Researcher: The target is tRNA adenosine deaminase from an unclassified Streptomyces.

Target sequence: MYFAALLARTEDGWQASDTELDNVETLADLADLAREAAVDDDTVLALIEQEDAWFGVVRVDGEDDPRVFVSDGIAAGRSSYGAMLVDELIGRDDSDTEDLDSLNLDGTEDGEPEPAEDEDAAPGSEPLVPRGPVGDPGILSDLGVTHRELLALDGDALSTLADALGCTDVLEAVR

Starting binder: SAEAEEEKRELIEFSYNYFMHVLRQLLKMLARAGGEERRRILRRIERSYQYFVRSVRRILAAN

The two are predicted to dock like this:
Amino acid sequence: MYFAALLARTEDGWQASDTELDNVETLADLADLAREAAVDDDTVLALIEQEDAWFGVVRVDGEDDPRVFVSDGIAAGRSSYGAMLVDELIGRDDSDTEDLDSLNLDGTEDGEPEPAEDEDAAPGSEPLVPRGPVGDPGILSDLGVTHRELLALDGDALSTLADALGCTDVLEAVR
Amino acid sequence: SAEAEEEKRELIEFSYNYFMHVLRQLLKMLARAGGEERRRILRRIERSYQYFVRSVRRILAAN
Repeated sequence: MYFAALLARTEDGWQASDTELDNVETLADLADLAREAAVDDDTVLALIEQEDAWFGVVRVDGEDDPRVFVSDGIAAGRSSYGAMLVDELIGRDDSDTEDLDSLNLDGTEDGEPEPAEDEDAAPGSEPLVPRGPVGDPGILSDLGVTHRELLALDGDALSTLADALGCTDVLEAVR
Repeated sequence: SAEAEEEKRELIEFSYNYFMHVLRQLLKMLARAGGEERRRILRRIERSYQYFVRSVRRILAAN
């Protein structure tokens, strides 16, 4: 199970939106919902966390293309919500077949990418999504969270981000 | 400032390394693809490149 919240920037800090995020199918849909939640075309953040697995940040500034950061692209890709974020980062669109990205049936040799660490027996079997953090690590730099801080987050990432952004009370109110 | 310039270099390097990883995998797939599949892979390469270009432009504009 995952947690997701929209936070809109205001003159007084951050304001949580009541918008339901469970039915979002595409990053474009999420960006549209964020724009509807925006205050004076200011920044909106979607904060997503799957306990013990990954966290993600989606940032929408007015009509600009959404920016995305995901702490672990492999872990995120195992859920439909995380895969939606990662698909944007690997250039996927609606016209692509799903089996090009989600299945490594015909990788390069044995079709089993997980044992690749096992002695480089399959050097061409690396997944399309790189391991670890993907996206834009500078996504919160102007808001006081440096790229190095974001890349270093581990457990309790959303609690740490909420403290750094000054939205702990707002975020706790929507849990 | 020197710290701001270092941040830009690190962000560009991250974006470049990510793009190069995705590109390498797509090129391996492209080498075995034909017809419609080949065109889909080329489109994904273009979209990944455009994402990288947008990232670099954003980083540089943050002066």

Modeller: Every structure and binding outcome discussed here is computed, and none is measured.

Researcher: What does E7L do in the binder's first helix?

Modeller: The modelled interaction gets weaker, so E7 stays. The glutamate hydrogen-bonds to target S141 and rests against H147. Leucine touches target H147 and R148 but cannot make that bond, which suggests that a purely hydrophobic side chain is a poor match for this polar patch.

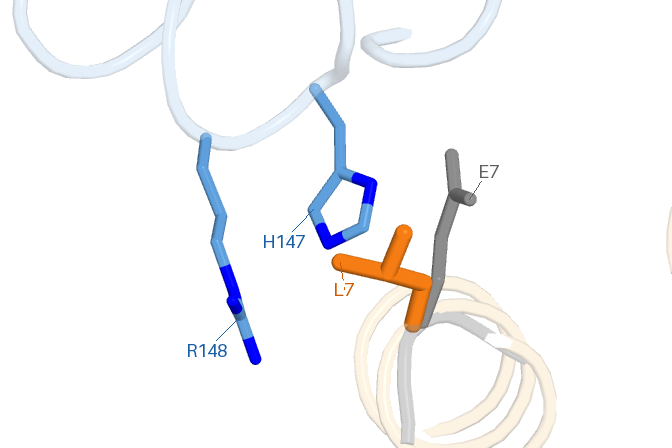
E7L beside target H147 and R148, with the old side chain gray, the new one orange and target residues blue. The close-ups each come from a single predicted structure, whose polar contacts are dashed; a bond that most other predictions lack is treated as absent in the text.

Researcher: And E7N at the same position?

Modeller: It is predicted to be tolerated, without a gain, so E7 is kept. Asparagine also loses the bond to target S141, but stays against H147 and hydrogen-bonds to R148. Binder E10 stops packing against that histidine. Together, these variants suggest that having a polar partner matters more than reaching S141 in particular.

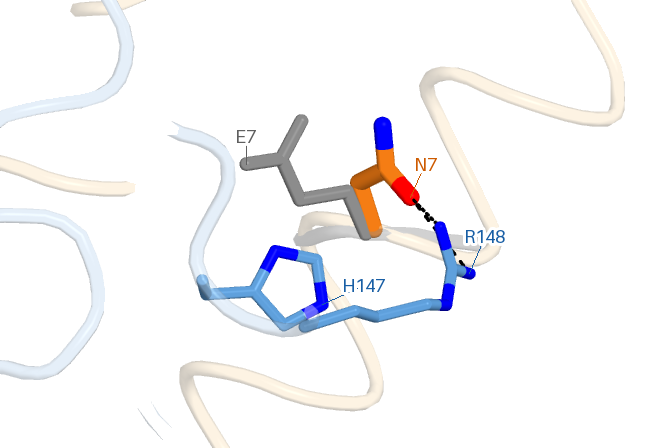
E7N with target H147 and R148.

Researcher: What happens with F14L?

Modeller: It comes out far behind in the prediction and is dropped. Binder F14, on the first helix, sits against a hydrophobic cluster of target P133, V134, P137 and L151. The leucine variant cannot be placed reliably on the target, so its contacts are unknown. Leucine may be too small, or the wrong shape, to replace the ring.

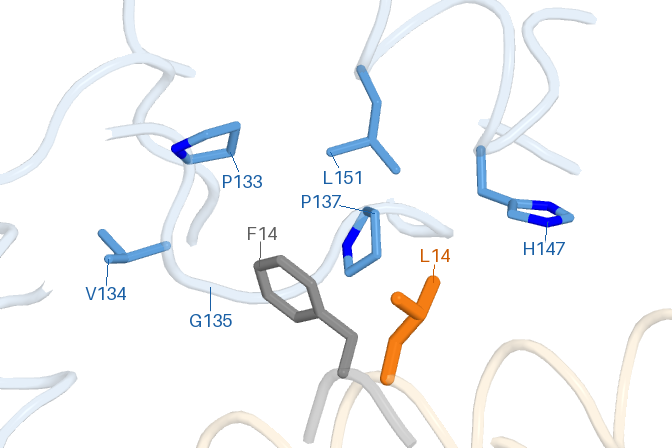
F14L with target P133, V134, P137 and L151.

Researcher: How about S15H, next door?

Modeller: The modelled interaction gets stronger, making this the best design so far. Serine has no consistent target contact, whereas histidine lies against target D136. The larger polar side chain plausibly reaches an acidic surface that serine cannot.

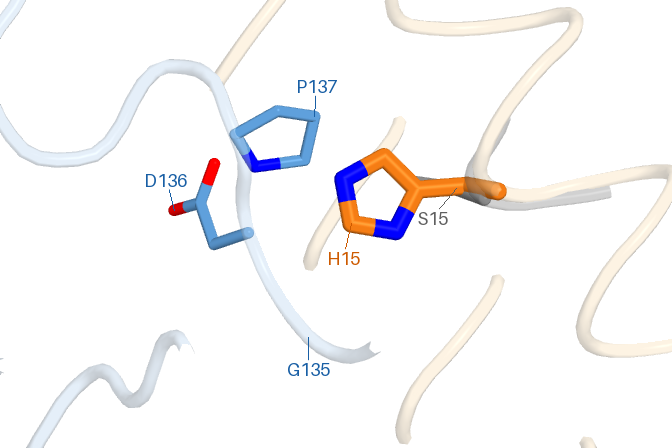
S15H near target G135, D136 and P137.

Researcher: With H15 in place, what does R58G do?

Modeller: That substitution is predicted to be damaging, so R58 remains. On the second helix, this arginine lies against target R67, despite their like charges, and forms a salt bridge with target D136. Glycine loses both contacts, and binder R47 loses a salt bridge to target D96. Those losses, and perhaps glycine's tendency to loosen helices, seem to outweigh any relief from repulsion.

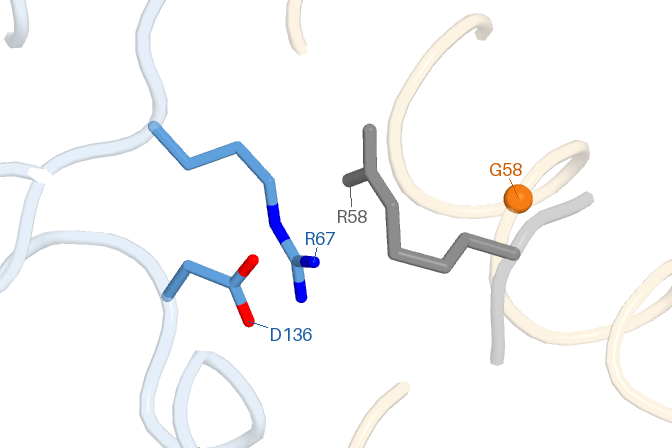
R58G with target R67 and D136.

Researcher: What about Y18G/L26V, both on the first helix?

Modeller: The pair falls behind in the prediction and is not kept. Binder Y18 contacts target L89, P130 and V134 and hydrogen-bonds to the L89 backbone; glycine does none of this. Valine only grazes target L128, where leucine sits snugly, and binder L11 loses target G138. New contacts, from binder V22 to target I90 and binder R44 to target R92, apparently fail to compensate. Lost hydrophobic packing is a likely cause, but neither substitution is isolated.

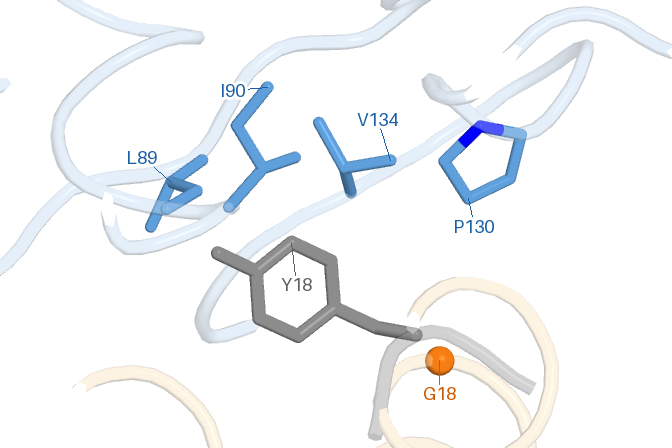
Y18G with target L89, I90, P130 and V134.

Researcher: How does L11I/F14A fare?

Modeller: The modelled interaction gets much weaker, and neither is carried forward. Isoleucine keeps leucine's contacts with target P137, G138 and H147, while alanine retains only P137 from the cluster around binder F14. Hydrogen bonds appear from binder E7 to target H147 and from binder S48 to the target I90 backbone. The contacts point toward the missing ring, though this pair alone cannot establish that.

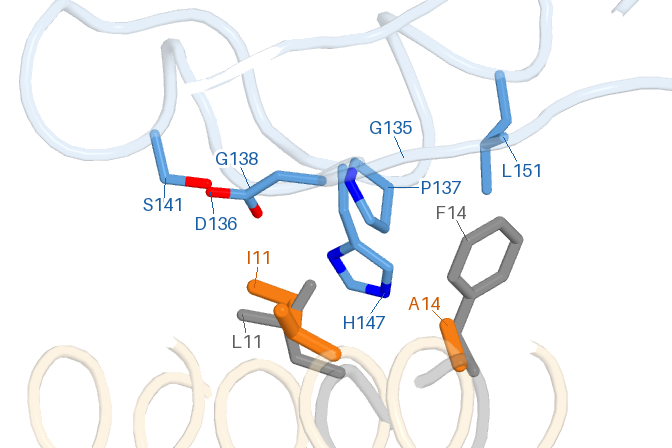
L11I/F14A with target P137, G138, H147 and L151.

Researcher: What does Q25N change?

Modeller: The prediction is about level, so Q25 stays. This first-helix glutamine hydrogen-bonds to target E126 and lies against both E126 and L128. The shorter asparagine hardly reaches either, suggesting that these contacts contribute little.

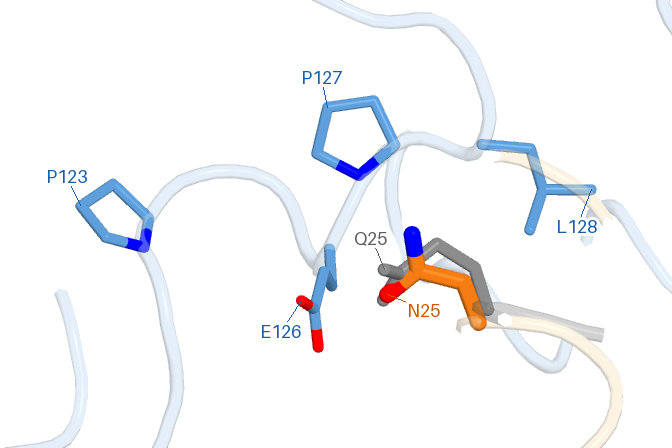
Q25N near target E126, P127 and L128.

Researcher: And Y18F/R54K?

Modeller: This variant comes out ahead in the prediction, and both substitutions join H15 in the best design so far. Phenylalanine gives up the hydrogen bond to the target L89 backbone but keeps the ring against L89, P130 and V134. On the second helix, lysine preserves arginine's salt bridge to target D65. The hydroxyl looks dispensable on this hydrophobic patch, but the contacts do not explain the gain, and neither substitution can take sole credit.

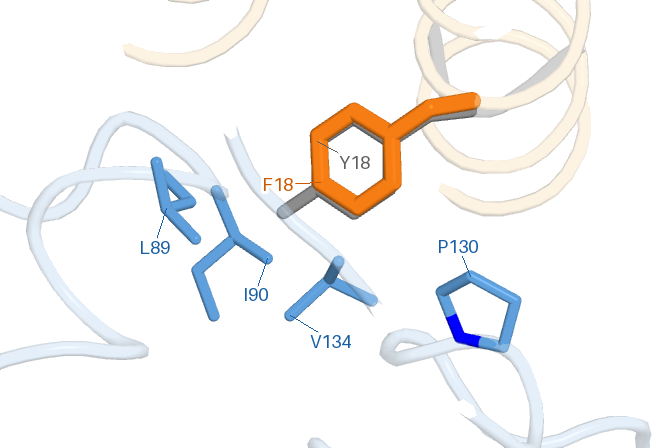
Y18F with target L89, I90, P130 and V134.

Researcher: From there, what does F14L/K54Y do?

Modeller: It is predicted to be severely damaging and is discarded. Leucine touches only target P137, losing P133, V134 and L151. Tyrosine just brushes target D65 and cannot form lysine's salt bridge. Elsewhere, binder V22 gains contact with target I90, and binder R44 no longer sits near the like charge of target R92. Either substitution could contribute, though F14L already does comparable harm alone in the starting design.

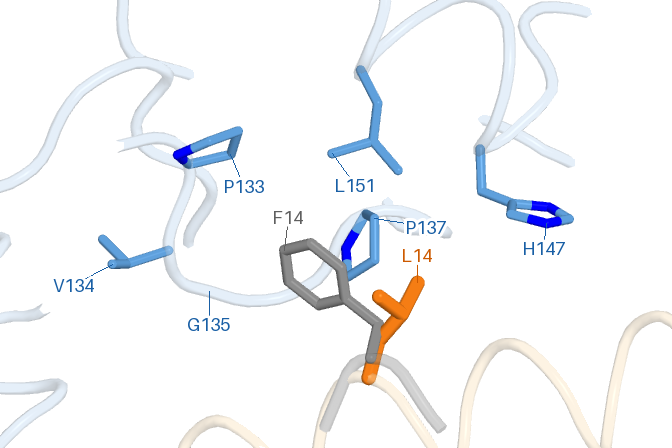
F14L alongside target P133, V134, P137 and L151.

Researcher: What about F14A by itself?

Modeller: The modelled interaction becomes far weaker, so F14 is retained. Alanine scarcely reaches target P137 and loses the rest of the cluster, while binder R40 gains contact with target D99. Removing the ring is therefore enough for a large predicted loss without L11I, probably because it leaves the hydrophobic patch uncovered.

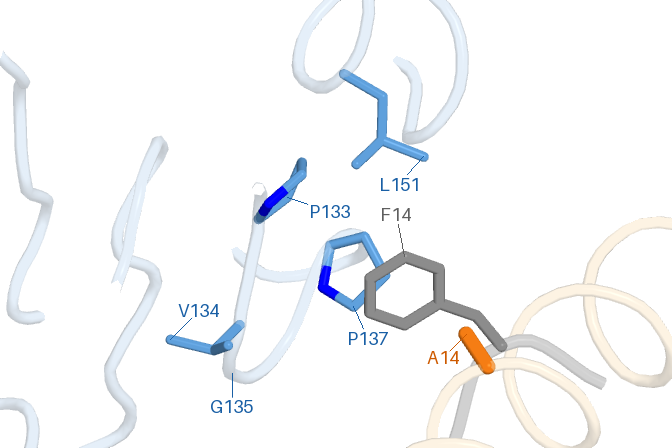
F14A with target P133, V134, P137 and L151.

Researcher: How does E10N compare?

Modeller: It makes essentially no difference to the prediction, and E10 stays. On the first helix, asparagine still rests against target H147 but loses glutamate's hydrogen bond to it and the salt bridge to target R148. Binder E6 picks up a salt bridge with R148, which may compensate.

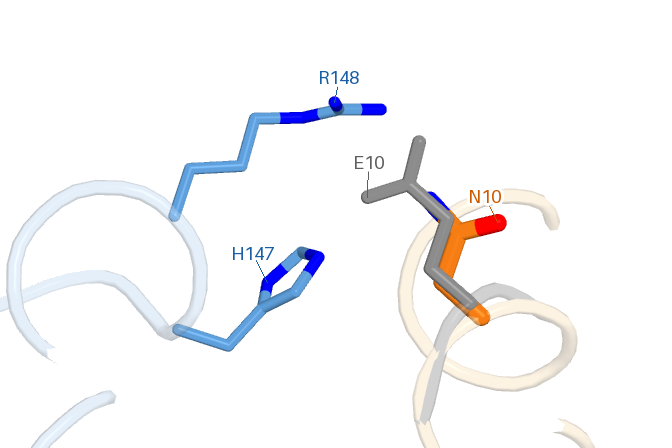
E10N beside target H147 and R148.

Researcher: What does R44Q do on the second helix?

Modeller: It is predicted to be advantageous and enters the best design so far. Arginine touches target G91 but brings its positive charge close to target R92. Glutamine lies against both and hydrogen-bonds to the backbone of target I90, which binder F18 now contacts too. A neutral amide probably suits this loop because it removes repulsion while offering the backbone a partner.

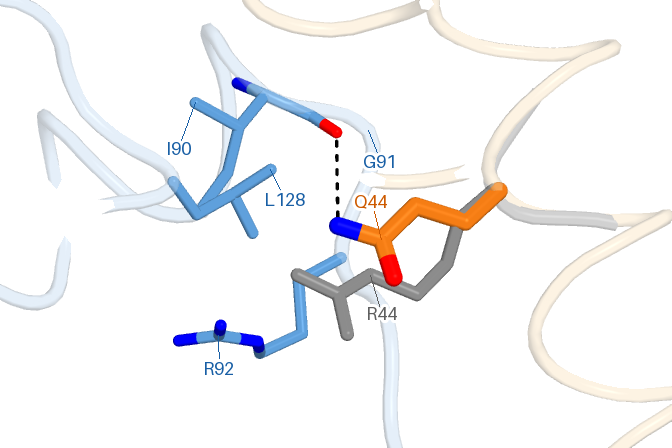
R44Q with target I90, G91 and R92.

Researcher: With Q44 included, what about R39W?

Modeller: The modelled interaction is about the same, so the substitution is not adopted. Neither arginine nor tryptophan holds a steady target contact from this second-helix position. Binder H21 gains contact with target E126, without evident benefit.

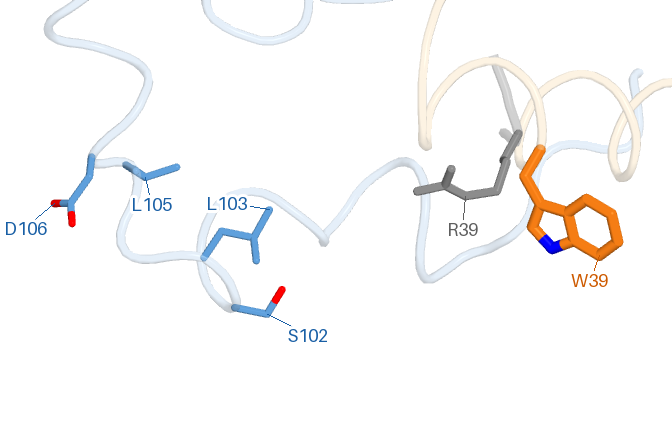
R39W with target S102, L103, L105 and D106.

Researcher: And R39K?

Modeller: It comes out level in the prediction, and R39 stays. Lysine keeps the positive charge and likewise finds no lasting partner on the target. With both a bulky aromatic and a conservative replacement tolerated, this position appears to lie outside the working interface.

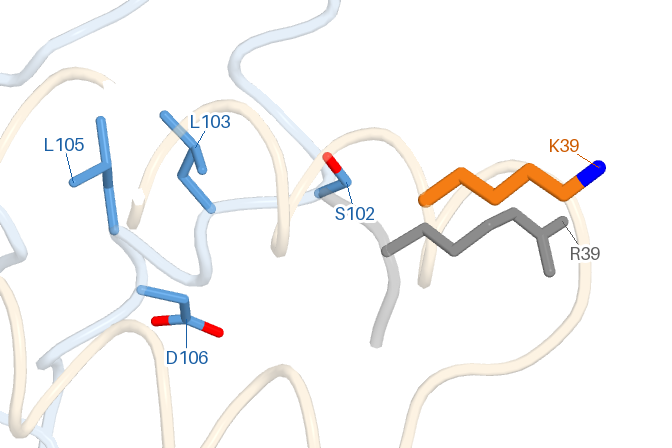
R39K with target S102, L103, L105 and D106.

Researcher: What happens with the neighbouring R38F?

Modeller: It is predicted to be tolerated but brings no advantage, so R38 remains. Neither side chain engages the target consistently, which may explain the indifference. A hydrogen bond appears between binder S48 and the target I90 backbone without shifting the outcome.

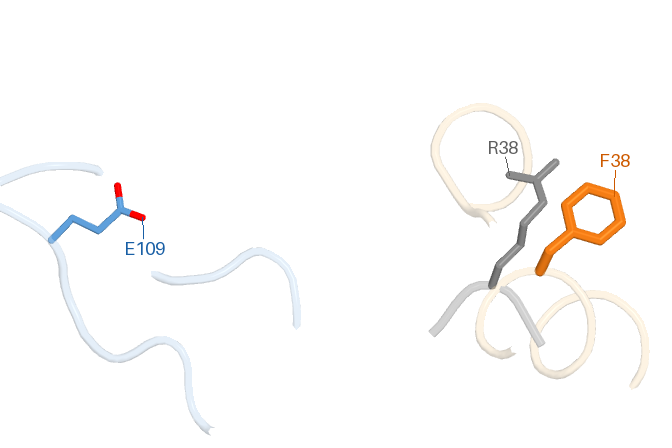
R38F with target E109.

Researcher: How does E36M fare?

Modeller: The predicted interaction is essentially unchanged, and E36 is kept. This second-helix glutamate lies against target E98, placing two negative charges close together. Methionine contacts target L100 instead. That exchange looks chemically favorable, so the contacts do not explain the lack of a gain.

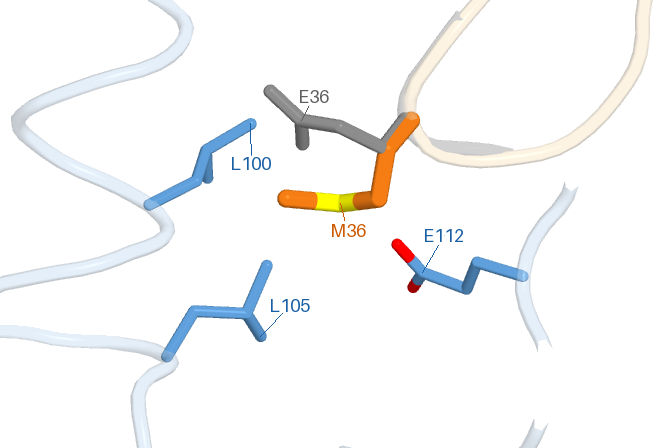
E36M with target L100, L105 and E112.

Researcher: Which design is best overall?

Modeller: The one carrying S15H/Y18F/R44Q/R54K. It comes out far ahead of the start in the prediction, with a confidently modelled interface.

Its sequence: SAEAEEEKRELIEFHYNFFMHVLRQLLKMLARAGGEERRRILRQIERSYQYFVKSVRRILAAN

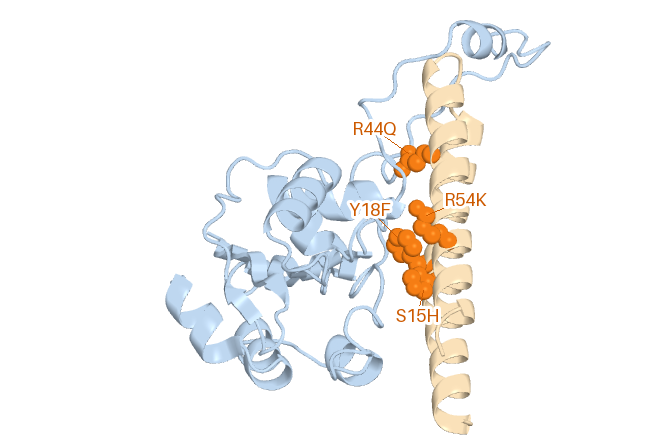
The whole final complex, with the target pale blue, the binder pale orange and the S15H/Y18F/R44Q/R54K side chains as orange spheres.

Researcher: What does this target want from a binder?

Modeller: The predictions favor a hydrophobic face on the first helix, built around aromatic rings. The clearest requirement is binder F14 against target P133, V134, P137 and L151. Binder F18 covers target L89, I90, P130 and V134, although the evidence for a ring there comes from paired substitutions. Binder L11, V22 and L26, with Y51 on the second helix, extend the packing.

Around that face, they favor polar side chains matched to their surroundings: a hydrogen-bonding residue at binder position 7, histidine at 15 against target D136, and neutral glutamine at 44 beside the target's I90 to R92 loop. The best design also keeps positive charges at 54 and 58, paired with target D65 and D136 respectively.

They argue against shrinking binder F14, placing leucine at 7 or glycine at 58, trimming 18 and 26 together, and keeping arginine at 44 beside target R92. The substitutions tried at binder positions 10, 25, 36, 38 and 39 leave predicted binding about the same, so those positions appear to offer more freedom.